Side-chain substitutions in an antibody Fv designed against a PemK/MazF family toxin

The surface covered by this antibody Fv combines a short helix and its preceding loop with the C-terminal helix of the target, a type II toxin-antitoxin system PemK/MazF family toxin from Micromonosporaceae. All structures and effects on binding described here come from computation, and none from experiment.

Target sequence: MRRGTVVGHALRDRRFVVVSCQAITDTGTVVVAEIADAVPSGARGMLAVPLTDADPVPGAVLSWRINYMAADRLGGQLGELSAETVERLDMALRATLDL

Starting design: VH: QVQLVQSGAEVKKPGASVKVSCKASGYNFRYSVASWVRQAPGQGLEWMGVIFPGLKPEYAQKLQGRVTMTTDTSTSTAYMELRSLRSDDTAVYYCARHRGLIMDVWGQGTTVTVSS VL: DIQMTQSPSSLSASVGDRVTITCRASEDISDGLSWYQQKPGKAPKLLIYAADTLETGVPSRFSGSGSGTDFTLTISSLQPEDFATYYCQQDLKGTTFGQGTKLEIK

Computed backbone of the complex, before any changes:
Amino acid sequence: MRRGTVVGHALRDRRFVVVSCQAITDTGTVVVAEIADAVPSGARGMLAVPLTDADPVPGAVLSWRINYMAADRLGGQLGELSAETVERLDMALRATLDL
Amino acid sequence: QVQLVQSGAEVKKPGASVKVSCKASGYNFRYSVASWVRQAPGQGLEWMGVIFPGLKPEYAQKLQGRVTMTTDTSTSTAYMELRSLRSDDTAVYYCARHRGLIMDVWGQGTTVTVSS
Amino acid sequence: DIQMTQSPSSLSASVGDRVTITCRASEDISDGLSWYQQKPGKAPKLLIYAADTLETGVPSRFSGSGSGTDFTLTISSLQPEDFATYYCQQDLKGTTFGQGTKLEIK
Repeated sequence: MRRGTVVGHALRDRRFVVVSCQAITDTGTVVVAEIADAVPSGARGMLAVPLTDADPVPGAVLSWRINYMAADRLGGQLGELSAETVERLDMALRATLDL
Repeated sequence: QVQLVQSGAEVKKPGASVKVSCKASGYNFRYSVASWVRQAPGQGLEWMGVIFPGLKPEYAQKLQGRVTMTTDTSTSTAYMELRSLRSDDTAVYYCARHRGLIMDVWGQGTTVTVSS
Repeated sequence: DIQMTQSPSSLSASVGDRVTITCRASEDISDGLSWYQQKPGKAPKLLIYAADTLETGVPSRFSGSGSGTDFTLTISSLQPEDFATYYCQQDLKGTTFGQGTKLEIK
């Protein structure tokens, strides 16, 4: 699994996208951002990343819902975000975590 | 230091359009959310919409179809255009920079007067 | 839209008084509530965000509380420079401001 991979949760109906670099992910601890079912509105909607038909699942990535997880807590891989979606996620993460 | 400097006061006739500029400095404009908020004389604040550079803006439902918000990252400038002006569009128009979800820095305001 | 109702619409108070302004949301907004101060002829100034977090540089006499639908802004000891109109604002679903509370100093 790599940056941009969409994963489930091992025990819950939750979905995430991997945002950590490969070196960190290879340690067995993965940094993820949560995917919500609905796209938020207003300023929250500007910091979320709506998923498109080019992405493996519907919903929106919530750039402020970041956590670390042990890799064995993650469920199956559901696909990869499109390059366009990853670029938008990078923009949203910069806004959320800024510098 | 974070600053937002807006264009000057405008006097317009009903049916015209106005385009207000908001020049940003002191922060990463390209990666920052901005809002536009207006205030009619003696009245409260009314949110008009929000934009993140490179993304489609979201507008207040009441203004959908009459407002266009754009950005120019090369000049760190946000723009708000309001079309088909009416007398009840007379207001002070503010831009505001978001820090996350909150409007922490505001422009000085631009007075737009719509009179026959 | 989420409606934000402030109470009272206006009040007069003396220097040194404890002042409380309330804001009610038409639906649960968790802690997605900010308070702004606006003086005549000036842009609004952020005082409090996330319902209870004081913005940097804001005097500690200002405080916020509440969660869900009911929120308060408190000024513990009113100062002459606190004459202003105060607005609450929700960020959960779009953006909505309360109608404002005008605070006049006796």

Numbering is sequential along each chain and follows no antibody scheme. Binder residues are labelled heavy or light; all others belong to the target.

The first mutant, heavy Tyr31Arg, replaces a ring that rests against target Met91 and Arg94. Predicted binding is reduced. The arginine loses Met91 and brings its positive charge close to Arg94, so repulsion and lost packing probably outweigh a new contact between heavy Arg99 and target Asp98.

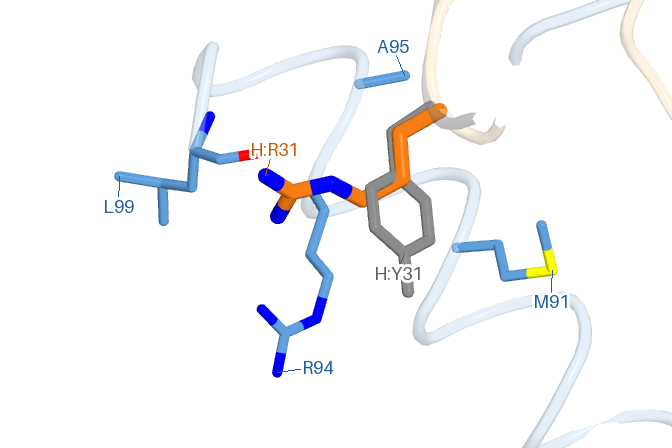
Heavy Tyr31Arg near Met91 and Arg94, with the old side chain gray, the new one orange and target residues blue. Here and below, any dashes link polar atoms that lie close in one sampled model; the text goes by what most predictions agree on, which may be fewer bonds.

Heavy Glu58Asp shortens a residue that touches Ser41 and hydrogen-bonds to the Gly42 backbone. Predicted binding is essentially unchanged, and glutamate stays. Aspartate gives up Ser41 but keeps the hydrogen bond, suggesting that the bond matters more than side-chain length.

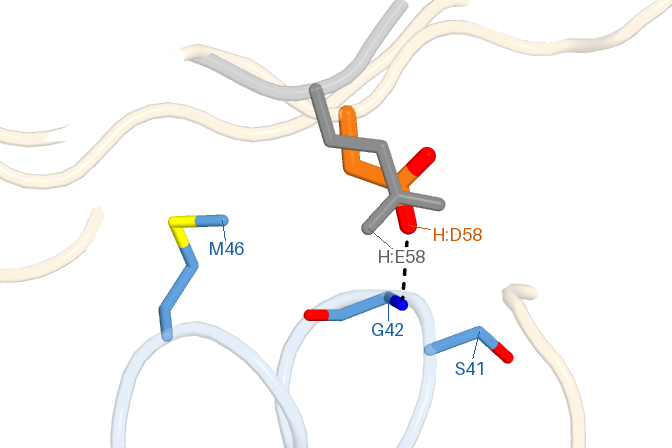
Heavy Glu58Asp beside target Ser41, Gly42 and Met46.

The next mutant combines heavy Tyr31Phe + Phe52Ala + Leu101Trp with light Leu92Lys. Heavy Tyr31 meets Met91 and Arg94, heavy Phe52 covers Met46, Met91 and Ala95, heavy Leu101 lies against Ala43 and Arg44, and light Leu92 grazes Arg44. It performs about as well as the start in silico and is not retained. Heavy Phe31 keeps both partners and heavy Trp101 additionally reaches Leu47 and Trp64, whereas heavy Ala52 holds only Met46. Gain and loss may cancel.

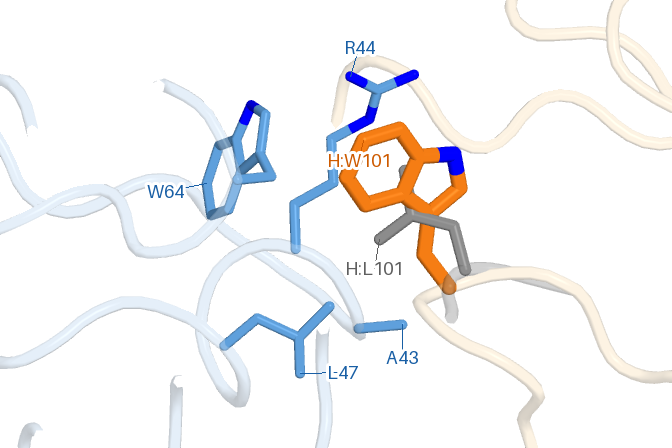
Heavy Leu101Trp among target Ala43, Arg44, Leu47 and Trp64.

Heavy Arg30Ile + Glu58Pro replaces an arginine with no stable target contact and the glutamate bonded to Gly42. The pair underperforms in silico. Heavy Ile30 brushes Met91, heavy Pro58 meets Met46, and the heavy Pro53 backbone bonds to Arg88. Loss of the Gly42 hydrogen bond is a plausible cause, although neither substitution is tested alone.

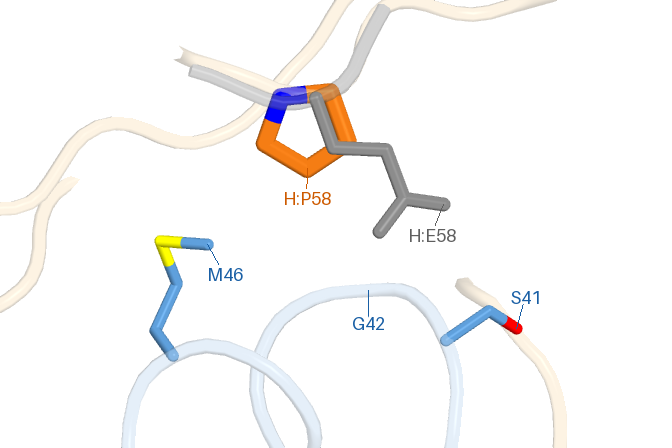
Heavy Glu58Pro beside target Ser41, Gly42 and Met46.

Heavy Leu101Gly + light Asp91Tyr alters two partners of Arg44: the leucine lies against it and Ala43, while the aspartate provides a salt bridge and a backbone hydrogen bond. Predicted binding is greatly reduced. No reliable binding geometry emerges, but the loss of both packing and a countercharge around Arg44 could account for the result.

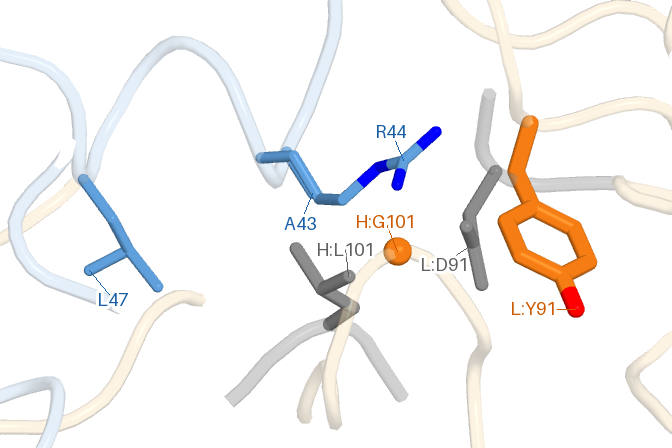
Heavy Leu101Gly + light Asp91Tyr near target Ala43, Arg44 and Leu47.

Heavy Arg30Ser + Phe52Leu + Glu58Tyr with light Leu92Ile changes, respectively, a residue without a steady partner, the ring over Met46, Met91 and Ala95, the acid bonded to Gly42, and a marginal neighbour of Arg44. This mutant underperforms the start in silico. Its placement is uncertain, so blaming the lost ring or carboxylate remains conjecture.

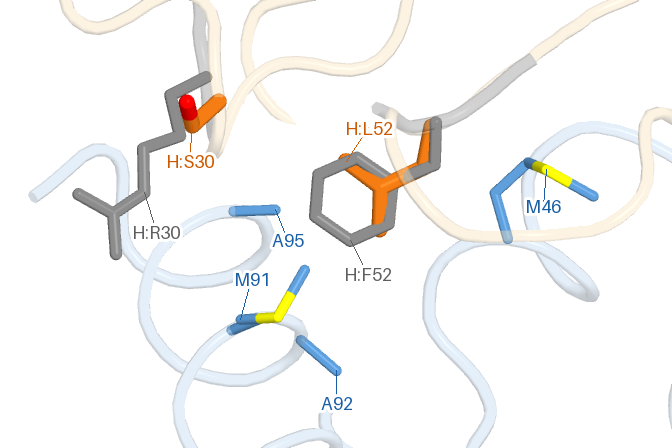
Heavy Arg30Ser + Phe52Leu with target Met46, Met91 and Ala95.

Heavy Leu101Phe changes only the leucine lying against Ala43 and Arg44. Predicted binding is greatly improved, and this becomes the best design so far. The phenylalanine keeps both contacts and extends to Leu47 and Trp64, probably covering a hydrophobic patch that leucine cannot reach. Tryptophan reaches the same residues, which supports the idea that its companion substitutions mask a benefit.

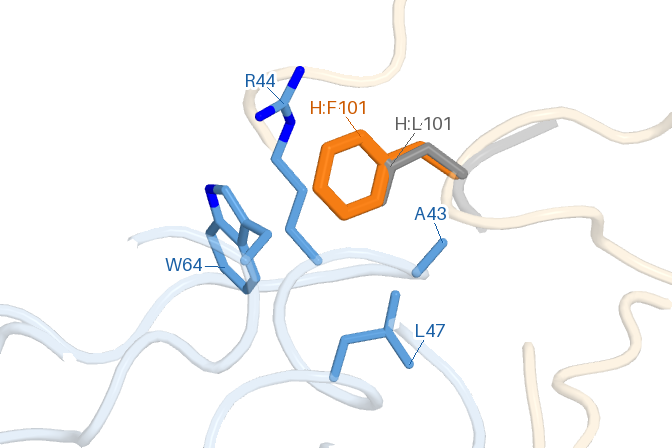
Heavy Leu101Phe among target Ala43, Arg44, Leu47 and Trp64.

On this background comes heavy Asn28Gly + Phe52Val + Lys56Arg with light Gly94Ala. Heavy Asn28 and heavy Lys56 only skim Leu99 and Met46, respectively; heavy Phe52 spans both methionines, and the light Gly94 backbone bonds to Ser41. Predicted binding falls sharply. The complex cannot be modelled with confidence, though valine may be too small to bridge the methionines.

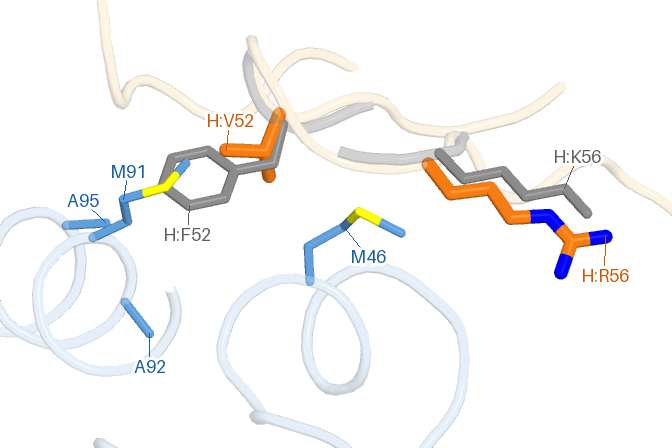
Heavy Phe52Val + Lys56Arg, superimposed on the earlier design's pose, near target Met46, Met91 and Ala95.

Light Gly32Ala + Thr95His replaces a glycine at the fringe of Arg44 and a threonine with no persistent target contact. It outperforms the best design so far in silico, and both substitutions are carried forward. Light Ala32 remains peripheral, while light His95 settles against Gly42 and Ala43 and hydrogen-bonds to the Ala43 backbone. That bond may explain the gain, but the two substitutions are not separated.

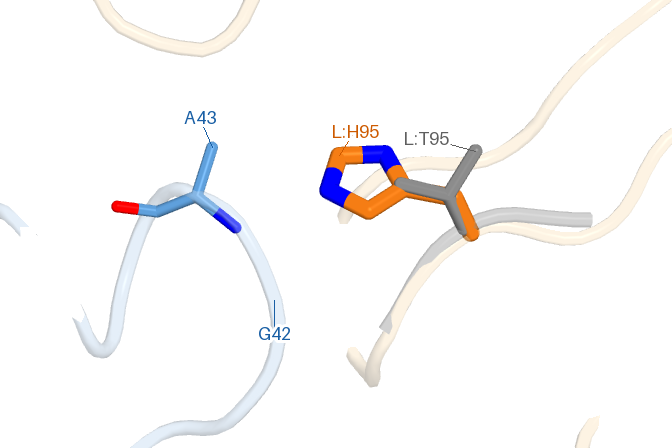
Light Thr95His beside target Gly42 and Ala43.

Heavy Tyr31Phe + Val50Met + Phe52Leu + Phe101Ala alters the tyrosine on Met91 and Arg94, the valine on Gly42 and Met46, the ring across the methionines, and the ring on Arg44, Leu47 and Trp64. In silico it underperforms by a wide margin. There is no dependable model of its contacts; removing two aromatic rings probably sacrifices much hydrophobic packing.

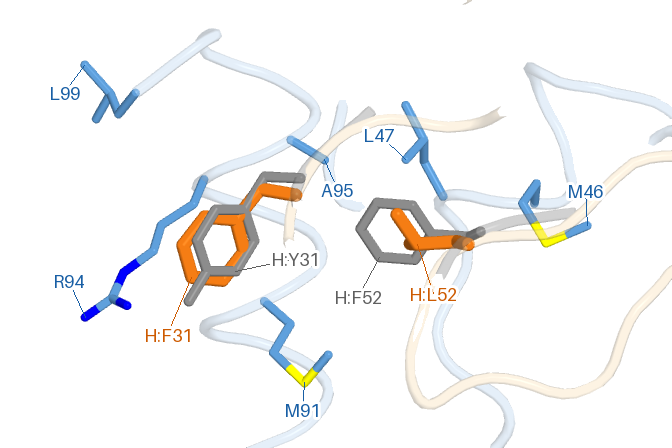
Heavy Tyr31Phe + Phe52Leu near target Met46, Met91, Arg94 and Ala95.

Heavy Pro53Val is next joined with light Leu33Val + Leu92Trp + Gly94Gln. Heavy Pro53 grazes Met91, light Leu33 has no regular partner, light Leu92 grazes Arg44, and light Gly94 bonds to Ser41. Predicted binding is improved, and all four substitutions are kept. Light Trp92 now lies against Arg44, light Gln94 preserves the backbone bond, and neither valine steadily engages the target. An indole suits arginine through cation-π attraction, which might outweigh small packing losses elsewhere, though no single substitution can be credited.

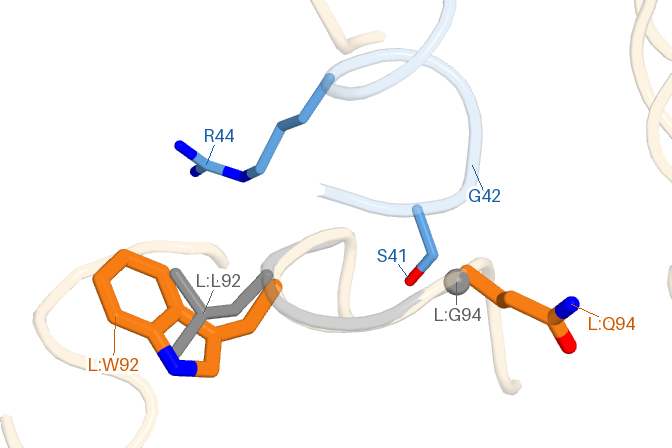
Light Leu92Trp + Gly94Gln with target Ser41, Gly42 and Arg44.

Light Gln94Ser shortens the residue bonded to Ser41. Predicted binding scarcely moves, so glutamine remains. Serine makes the same backbone bond as glycine and glutamine, which may explain the tolerance.

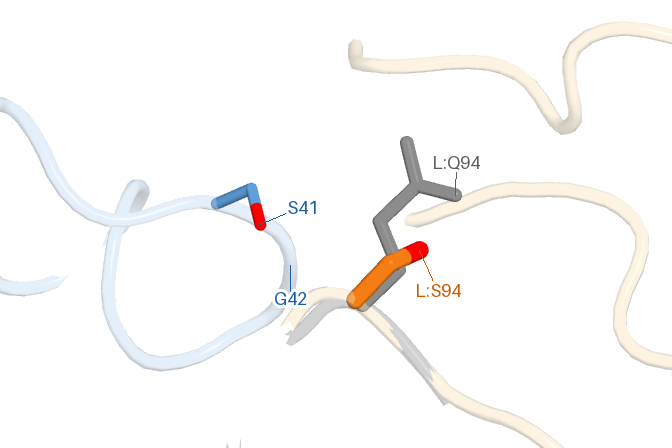
Light Gln94Ser beside target Ser41 and Gly42.

Heavy Tyr31Ile + Phe101Leu with light Asp91Tyr + Gln94Arg replaces the ring on Met91 and Arg94, the ring reaching Leu47 and Trp64, the acid paired with Arg44, and the partner of Ser41. The result is a large reduction in predicted binding. The new contacts cannot be trusted, but losing two heavy-chain rings and making the light chain more positive near Arg44 are both likely to be unfavourable.

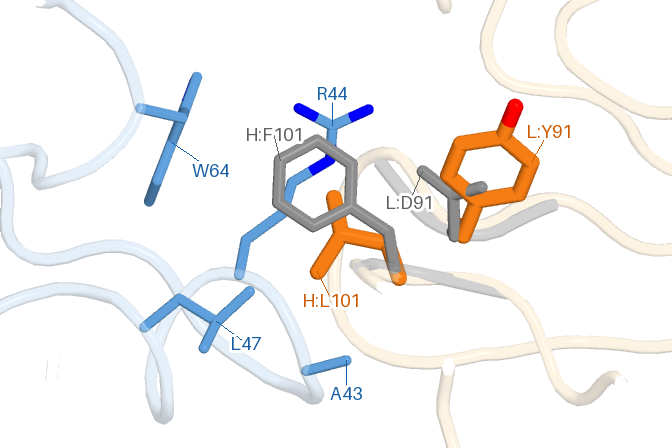
Heavy Phe101Leu + light Asp91Tyr, overlaid on the earlier design's pose, near target Arg44, Leu47 and Trp64.

Heavy Tyr31Gly + Ile51Thr + Pro57Tyr with light Ala32Ile changes the tyrosine on Met91 and Arg94, two faint neighbours of Met46, and one of Arg44. It strongly underperforms in silico. The binding mode is unresolved; lost tyrosine packing, altered loop shape or crowding could each contribute.

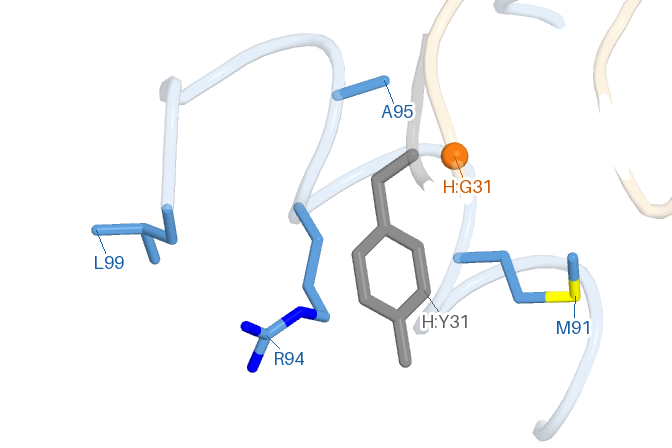
Heavy Tyr31Gly, placed on the earlier design's pose, near target Met91 and Arg94.

Heavy Leu55Phe enlarges a side chain resting on Arg88 and Met91. Predicted binding is reduced, and leucine stays. Phenylalanine touches the same residues and small contacts appear elsewhere, so the contacts do not explain the decline.

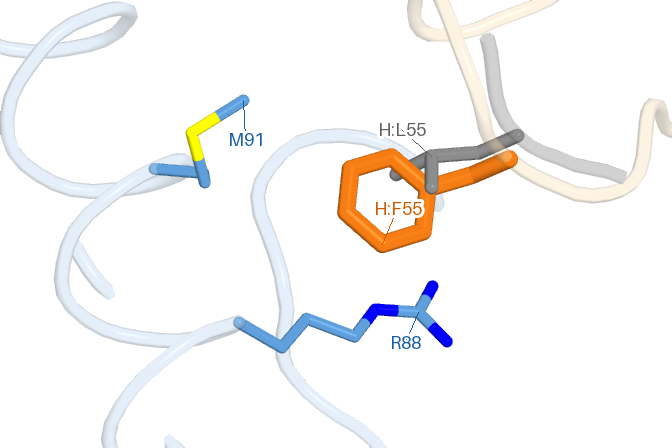
Heavy Leu55Phe beside target Arg88 and Met91.

The best design overall carries heavy Pro53Val + Leu101Phe and light Gly32Ala + Leu33Val + Leu92Trp + Gly94Gln + Thr95His. Its interface is confidently modelled, and its predicted binding is greatly improved over the start.

Final design: VH: QVQLVQSGAEVKKPGASVKVSCKASGYNFRYSVASWVRQAPGQGLEWMGVIFVGLKPEYAQKLQGRVTMTTDTSTSTAYMELRSLRSDDTAVYYCARHRGFIMDVWGQGTTVTVSS VL: DIQMTQSPSSLSASVGDRVTITCRASEDISDAVSWYQQKPGKAPKLLIYAADTLETGVPSRFSGSGSGTDFTLTISSLQPEDFATYYCQQDWKQHTFGQGTKLEIK

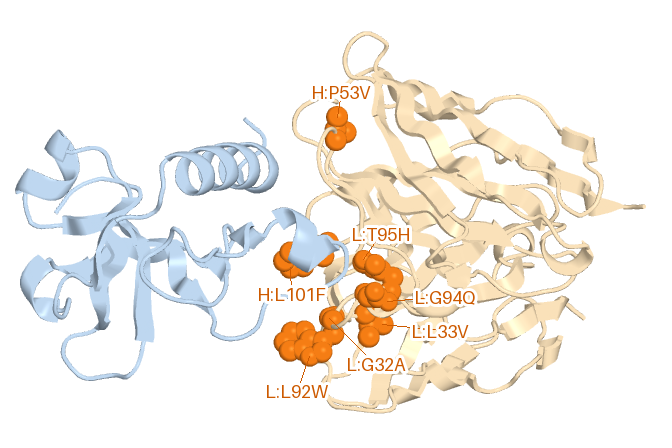
The final complex, with the target pale blue, the binder pale orange and side chains that differ from the start as orange spheres.

The predictions favour a binder that surrounds target Arg44 and covers the adjoining hydrophobic surface. The clearest preference is for phenylalanine at heavy 101, reaching Leu47 and Trp64. Combined substitutions also support an acid at light 91, tryptophan at light 92, and histidine at light 95 to bond with the Ala43 backbone. Along the target loop, either acid serves at heavy 58, and light 94 accepts glutamine or serine. Over Met46 and the C-terminal helix, the predictions favour aromatic rings at heavy 31 and heavy 52, with leucine at heavy 55. They disfavour positive charge beside Arg94, phenylalanine at heavy 55, and combinations that remove the Gly42 hydrogen bond, the Arg44 salt bridge or the bulk at heavy 101.